Substitutions in a minibinder against a bacterial CdiI immunity protein

Target, a CdiI immunity protein domain-containing protein: MAEKSEKSDYQDLLEELDAYLSWPEGSPAVYNYYESYIALETRDELSKYRLTDELIELDKQIIRGLKKYTAEVNRKYVDDDPLEKWWWHLDKIQNGTYPPELLPDYLQVEYFKLHPHLKRP

Starting binder, 88 residues: DEEYQRVRAEIIEAIKEYRAKFIALMELAKENPDYRYLAGFDYDEFVAVVDEIDDPEIKALIEELKAIIEQLDELMAKFIPLRNEVRQ

The predicted pose of the binder on its target:
Amino acid sequence: MAEKSEKSDYQDLLEELDAYLSWPEGSPAVYNYYESYIALETRDELSKYRLTDELIELDKQIIRGLKKYTAEVNRKYVDDDPLEKWWWHLDKIQNGTYPPELLPDYLQVEYFKLHPHLKRP
Amino acid sequence: DEEYQRVRAEIIEAIKEYRAKFIALMELAKENPDYRYLAGFDYDEFVAVVDEIDDPEIKALIEELKAIIEQLDELMAKFIPLRNEVRQ
């Protein structure tokens, strides 16, 4: 029962994150503030669980579809989370100032696609 | 933790309600030539023109969207302290 509840919670969180990332571009204000914020809180909850191929793909979608308002939410509501929680530092990823060595390897590829002029020393 | 999860769930439900009403608004706007231009608007644009809208069904939907955003503002103000406590 407890194990099934924990696995159900994980799947619910994955479905929530996927739903937020699938919201159509051009939908209004909700993805600007609240949906973007709660998507990142959902990702933060998922950090309590082991990394899976499903979560890896959703993480890549966050970086590939980086939205202006997701970065804005980071600056407005969340200031002091550790840099290792990259999903709270999308403003730095968007502008290229996030340390690439703090990203998991699978996200470093996506980050350098966004900023092709960045090079590892 | 229980209150954090409860408020988080309320935010999610409000977002789902917002999506549903926004979709209904877009469908209604597309059906009415006088309001078809609203199909490309975002929330801030809807709020800016709501007082100029005479169609009562469209106006009511925009007012409902406004009410949900006000609810989300209040929920977020409650949520941030709970988030900070959970993370300690």
């Amino acid at each position: 029962m407890a194990e099934k509840s924990e696995k159900s919670d994980y799947q619910d969180l994955l479905e929530e994150l996927d739903a937020y990332l699938s919201w159509p571009e051009g939908s209004p204000a909700v993805y600007n503030y609240y949906e973007s914020y709660i998507a990142l809180e959902t990702r933060d909850e998922l950090s309590k669980y082991r990394l899976t191929d499903e979560l890896i793909e959703l993480d890549k979608q966050i970086i590939r579809g980086l939205k202006k308002y997701t970065a804005e939410v980071n600056r407005k509501y969340v200031d002091d989370d550790p840099l290792e929680k990259w999903w709270w530092h999308l403003d730095k990823i968007q502008n290229g100032t996030y340390p690439p060595e703090l990203l998991p390897d699978y996200l470093q590829v996506e980050y350098f696609k966004l900023h092709p002029h960045l090079k590892r020393p | 933790d229980e209150e954090y999860q409860r408020v988080r769930a309320e935010i999610i439900e409000a977002i789902k309600e917002y999506r549903a009403k926004f979709i209904a608004l877009m469908e209604l706007a597309k059906e009415n030539p006088d309001y078809r231009y609203l199909a490309g608007f975002d929330y801030d644009e809807f709020v800016a023109v709501v007082d100029e809208i005479d169609d009562p069904e469209i106006k009511a939907l925009i007012e409902e969207l406004k009410a949900i955003i006000e609810q989300l503002d209040e929920l977020m103000a409650k949520f941030i302290p709970l988030r900070n406590e959970v993370r300690q």

The site centred on a target helix bearing Y34, Y37 and I38, flanked by acidic E35 and E41, with loops on either side. The binder met it mainly through helices 1 and 4. All structures and binding effects here were computed, not measured. Each mutant was made from the current lead, initially the starting binder, and its substitutions were kept only where stated.

1. Y4I/R8M/M76H/I80L. Binder Y4 and R8 had hydrogen-bonded to target E41 and T42, while M76 lay against target Y34 and Y37, and I80 against target Y37 and Y77. Predicted affinity came out behind the current lead. No reliable pose emerged. Removing hydrogen-bond donors while putting a polar ring among the tyrosines may have been responsible.

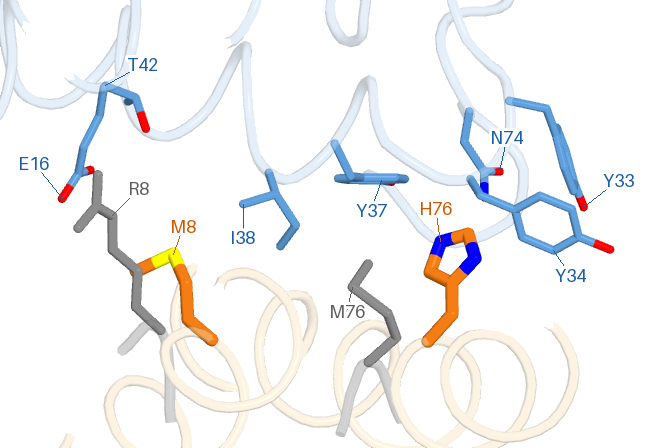
M76H and R8M near target Y34, Y37, I38 and T42, with old side chains gray, new ones orange and target residues blue. Here and below, any dashes link polar atoms that lie close in one sampled model; only those that persist from model to model count as bonds in the text.

2. R8E/D42S. Binder R8 had bonded to target T42, and loop residue D42 had touched target P28. The predicted affinity class was compromised. The model could not place the binder with certainty. A glutamate at position 8 would face an already acidic surface, making repulsion plausible, though D42S was not tested alone.

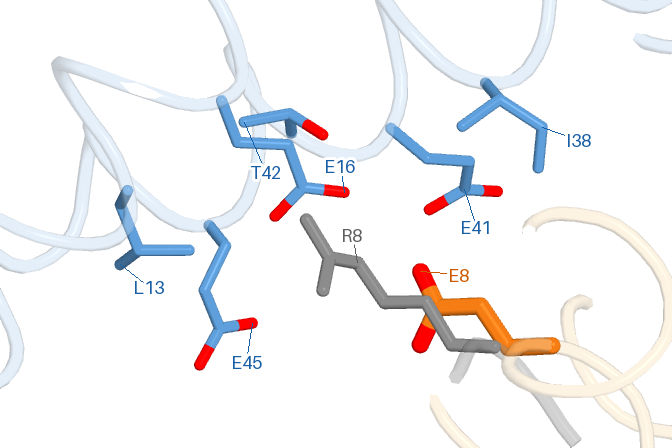
R8E near target E16, E41, T42 and E45.

3. R8I/Y43W. Binder R8 had supplied the bond to target T42, whereas Y43 in helix 3 only grazed target A29. The modelled complex was about as stable as before. I8 rested against target E41, and W43 brushed target P28. The bond to T42 therefore seemed dispensable, perhaps offset by the new packing.

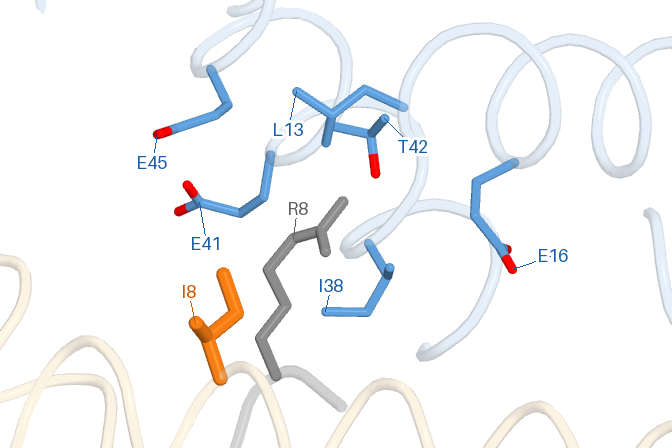
R8I near target I38, E41 and T42.

4. I11V/Y18N/R19Y/R83M. Binder I11 had contacted target I38, and Y18 had skimmed target A29 and V30. R19 had paired with target E35 beside Y20 and W23; R83 had bonded to target Y37 and paired with E41 and D81. The complex showed severely impaired predicted binding and no dependable pose. Losing arginines that complemented target carboxylates was a likely cause.

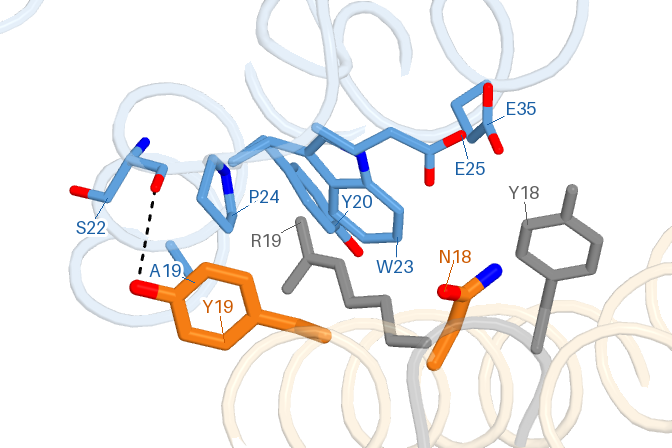
R19Y and Y18N near target Y20, W23 and E35.

5. Y4K/I15N/F22K/D73E. Binder Y4 and D73 had hydrogen-bonded to target E41 and Y34, I15 had lain against target E35 and I38, and F22 had grazed target S27. Modelled in complex, the mutant was seemingly a much stronger binder, and it became the current lead. K4 formed salt bridges with target E41 and E45, N15 bonded to the backbone of target Y34, K22 met target P28, and E73 bonded to both target Y34 and Y77. Better charge matching and longer reach probably outweighed binder R87 losing its bridges to target E41 and D44, but no single substitution could be credited.

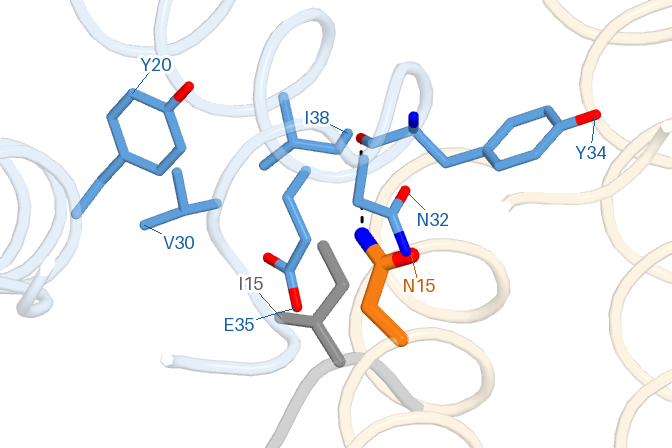
I15N near target N32, Y34, E35 and I38.

6. K22F/I69M/E70D/E73D. Binder K22 had touched target P28, I69 had touched target Y34, and E73 had linked target Y34 and Y77; E70 had no lasting contact. Predicted affinity fell far behind the current lead. F22 moved to target A29, M69 stayed against Y34, and D70 remained unengaged. D73 kept the bond to Y34 but not Y77, suggesting that aspartate was too short, although the other changes may have contributed.

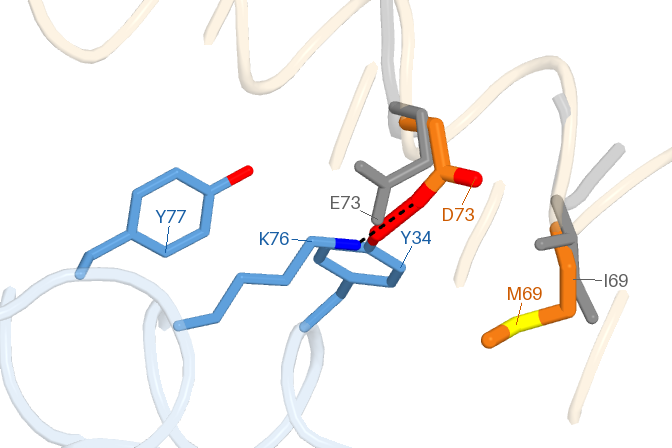
E73D and I69M near target Y34 and Y77.

7. E73L/R83F. Binder E73 had bonded to target Y34 and Y77. R83 had bonded to target Y37, paired with E41 and D81, and leaned on W88. The computed affinity class was heavily compromised, and the docking was uncertain. Neither hydrophobic replacement could make those polar interactions, which probably mattered more than any added nonpolar surface.

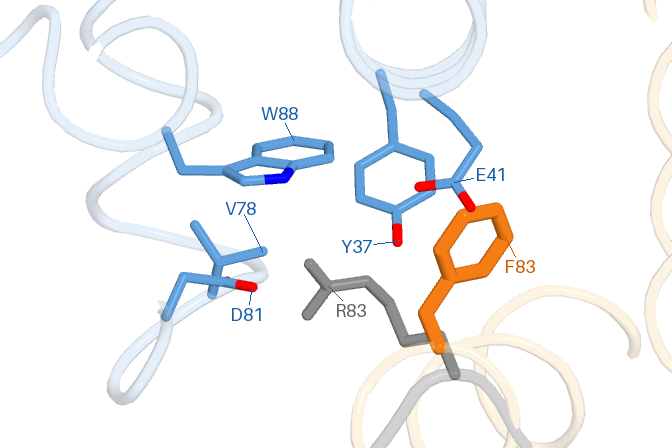
R83F near target Y37, E41, D81 and W88, with the designs superimposed.

8. N15Q/R83Y. Binder N15 had bonded to the backbone of target Y34, and R83 had sat between target E41 and D81. The pair greatly destabilized the modelled complex, leaving no trustworthy pose. Glutamine may have overshot the backbone partner, while tyrosine offered a hydroxyl but no positive charge for the carboxylates.

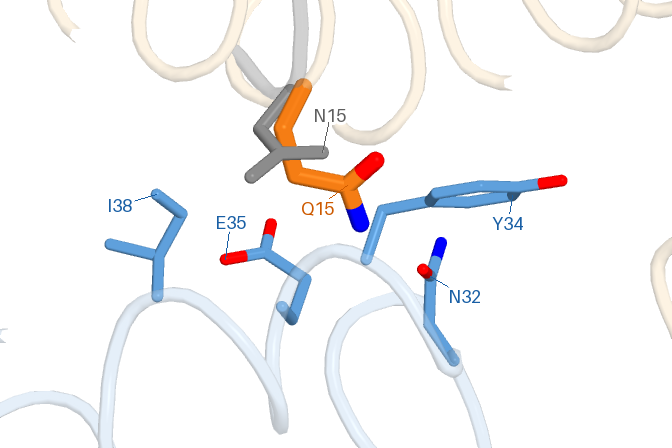
N15Q near target N32, Y34 and E35, with the designs superimposed.

9. E73R/M76Y/F79V/I80L. These helix 4 residues had covered the target's tyrosines: E73 and M76 at Y34 and Y77, and M76, F79 and I80 at Y37. Predicted binding was sharply impaired, and no clear binding mode was found. Reversing a charge while enlarging one side chain and shrinking another probably spoiled the fit.

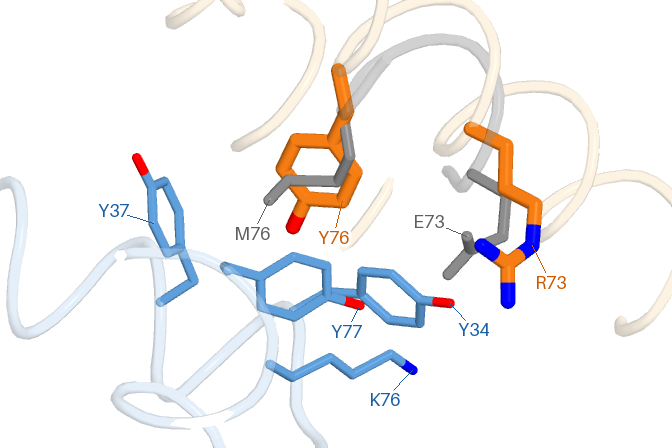
M76Y and E73R near target Y34, Y37 and Y77, with the designs superimposed.

10. K4N/L72K. Binder K4 had paired with target E41 and E45, and L72 had rested on target Y34. In the model, this was seemingly a far weaker binder, without a settled pose. Asparagine could not form salt bridges, and lysine brought a charge to a nonpolar contact; either might have been costly.

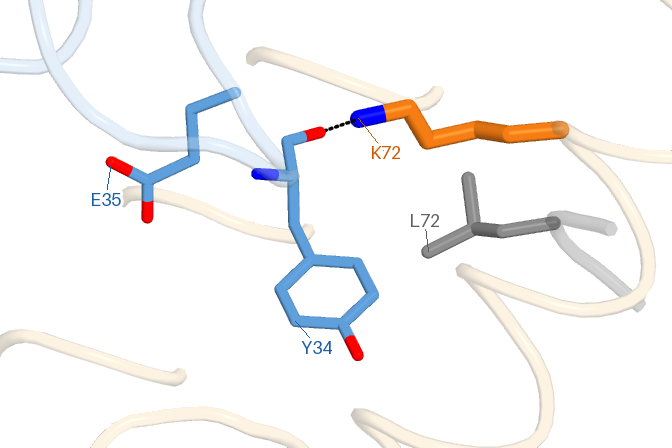
L72K near target Y34 and E35.

11. I11V/I23E/L72R/I80P. These aliphatic binder residues had contacted target I38, P28, Y34 and Y37, respectively. Predicted affinity came out well behind the current lead, with the binder's placement unresolved. Charges replaced hydrophobic side chains, and proline, lacking a backbone NH, may also have distorted helix 4.

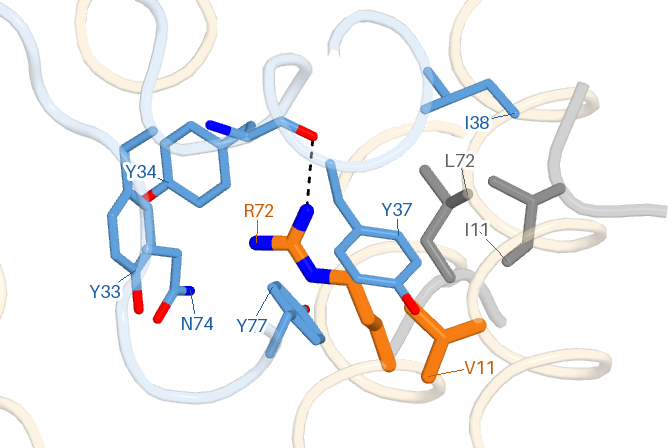
L72R and I11V near target Y34, Y37 and I38.

12. K22Q/I80L. Binder K22 had lain against target P28, and I80 against target Y37. The predicted affinity class was compromised. Q22 only skimmed target A29 and V30, and binder E73 lost its bond to target Y77. However, L80 touched both target Y37 and Y77, and packing appeared elsewhere, including binder I23 against target W23, so the contacts did not clearly explain the result.

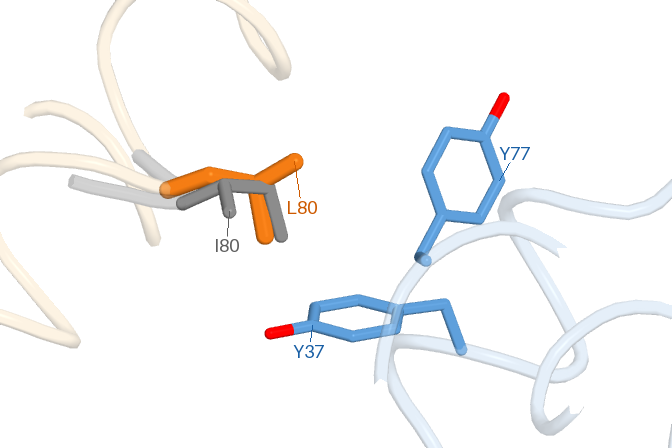
I80L near target Y37 and Y77.

13. M76F/F79W. Binder M76 had nestled among target Y34, Y37 and Y77, with F79 against target Y37 and E41. The substitutions strongly destabilized the predicted complex. W79 kept its partners, but F76 lost target Y77 and the pose shifted. Binder K4, I12 and N15 lost their interactions with target E45, I38 and the Y34 backbone. The bulkier rings on helix 4 seemed to have levered helix 1 out of place.

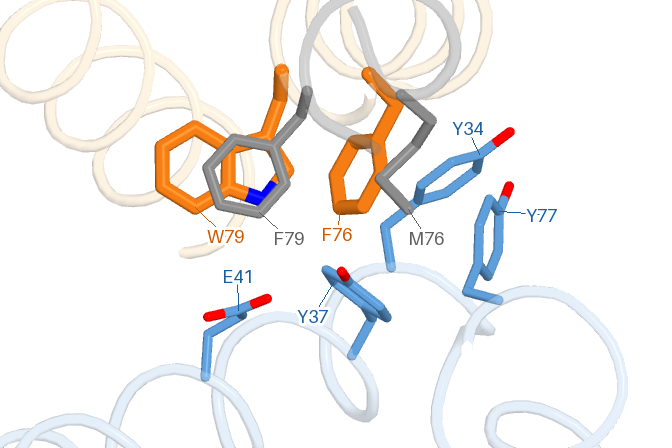
M76F and F79W near target Y34, Y37, E41 and Y77.

14. R19M/I69L. Binder R19 had paired with target E35 and leaned on W23, while I69 touched target Y34. Computed binding was greatly impaired. M19 contacted target W23 and A29, L69 stayed on Y34, and binder R87 came near the like-charged target K85. With packing largely preserved, the missing salt bridge to E35 was the likeliest explanation.

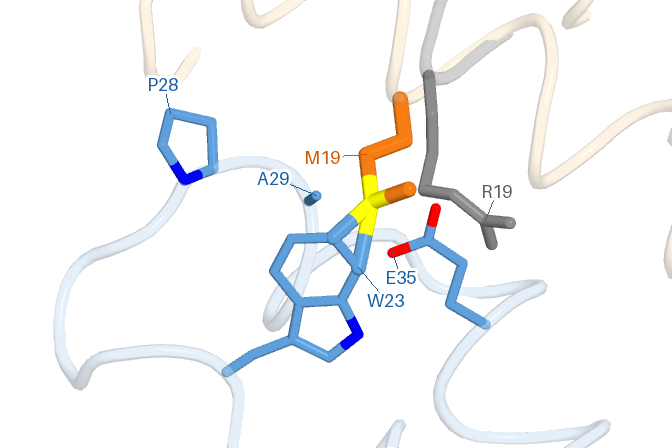
R19M near target W23, A29 and E35.

15. K4R/Q5R/Y18L/L72N. Binder K4 had bridged target E41 and E45, and L72 had covered target Y34. Q5 had lightly touched target E45, and Y18 target P28 and N32. The modelled mutant was seemingly a much weaker binder. R4 paired only with E45, R5 and N72 made no steady contact, and L18 grazed target E35. The pose moved, costing binder I12, N15 and R19 their interactions with target I38, Y34 and E35. Extra positive charge apparently could not compensate for the disturbed fit.

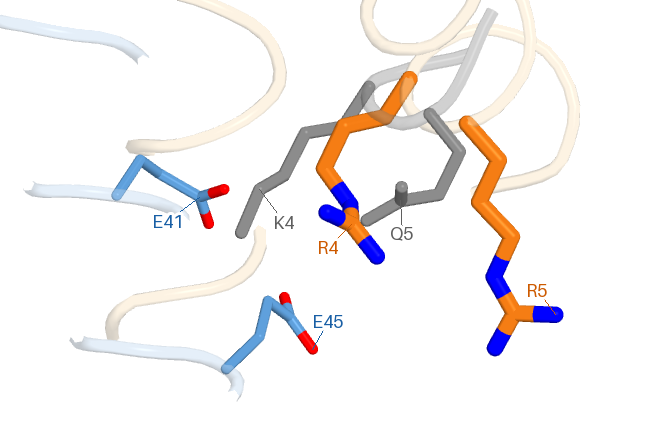
K4R and Q5R near target E41 and E45.

16. N15L/M26H/D55H/I69Q. Binder N15 had bonded to the target Y34 backbone, M26 had touched target P28, and I69 target Y34; loop residue D55 had no regular partner. Predicted affinity came out behind the current lead. L15 contacted target N32, Y34, E35 and I38, and Q69 bonded to N32, but neither histidine engaged. Binder E73 and M76 also lost their interactions with target Y77. The broader packing at position 15 seemingly did not repay the lost backbone bond and other contacts.

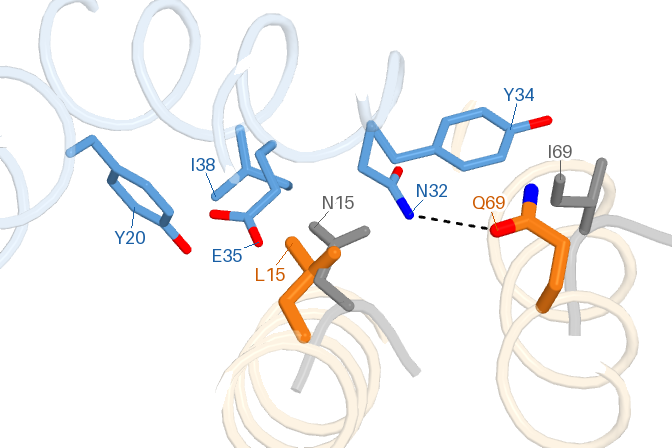
N15L and I69Q near target N32, Y34, E35 and I38.

17. N84K/R87Q. Neither binder residue, both near the end of helix 4, had held a steady target contact in the current lead. The predicted affinity class was improved, and this mutant became the current lead. K84 formed salt bridges with target D80 and D81 and bonded to the Y77 backbone, while Q87 merely brushed the surface around target K85. Binder R8 gained a bridge to target E41 as R83 lost its own, and binder E73 and M76 released target Y77, suggesting those contacts were not essential. Lysine probably suited this acidic loop, though removing R87's charge may also have helped.

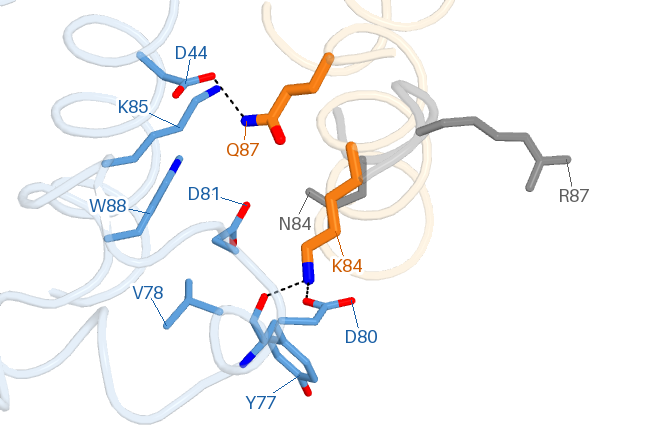
R87Q and N84K near target Y77, D80, D81 and K85, with the designs superimposed.

The best design was mutant 17, carrying Y4K/I15N/F22K/D73E/N84K/R87Q. It had a confidently modelled interface and was predicted to bind far better than the starting binder.

Final binder: DEEKQRVRAEIIEANKEYRAKKIALMELAKENPDYRYLAGFDYDEFVAVVDEIDDPEIKALIEELKAIIEQLEELMAKFIPLRKEVQQ

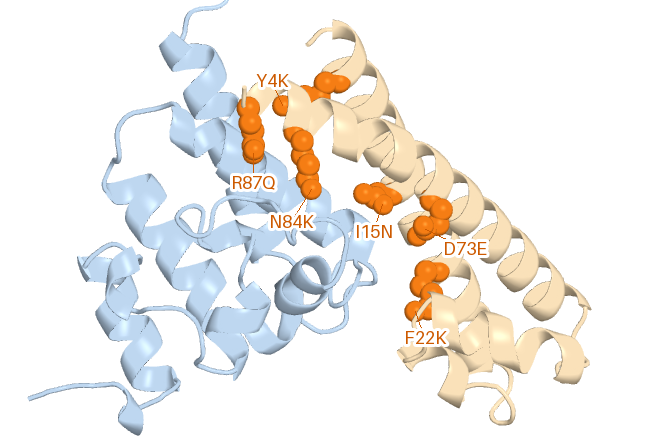
The whole final complex, with the target pale blue, the binder pale orange and side chains differing from the start as orange spheres.

The predictions favored a snug hydrophobic centre ringed by positive charge, although substitutions were always tested in groups. At the centre, binder I11 and I12 covered target I38, while L72, M76, F79 and I80 covered target Y34 and Y37. Around them, the preferred binder residues were K4 for target E41 and E45, R19 for target E35, R83 for target Y37 and D81, and K84 for the target's D80 and D81 loop. Short, polar N15 suited the target Y34 backbone, E73 suited that tyrosine's hydroxyl, and K22 and I23 met target P28. Position 8 seemed to tolerate isoleucine as well as arginine.

The predictions disfavored designs with uncharged replacements at 19 or 83, an acid at 8, polar or charged residues at 72, larger rings at 76 and 79, or proline within helix 4. Positive charge appeared useful where it reached a target carboxylate without disturbing the central packing.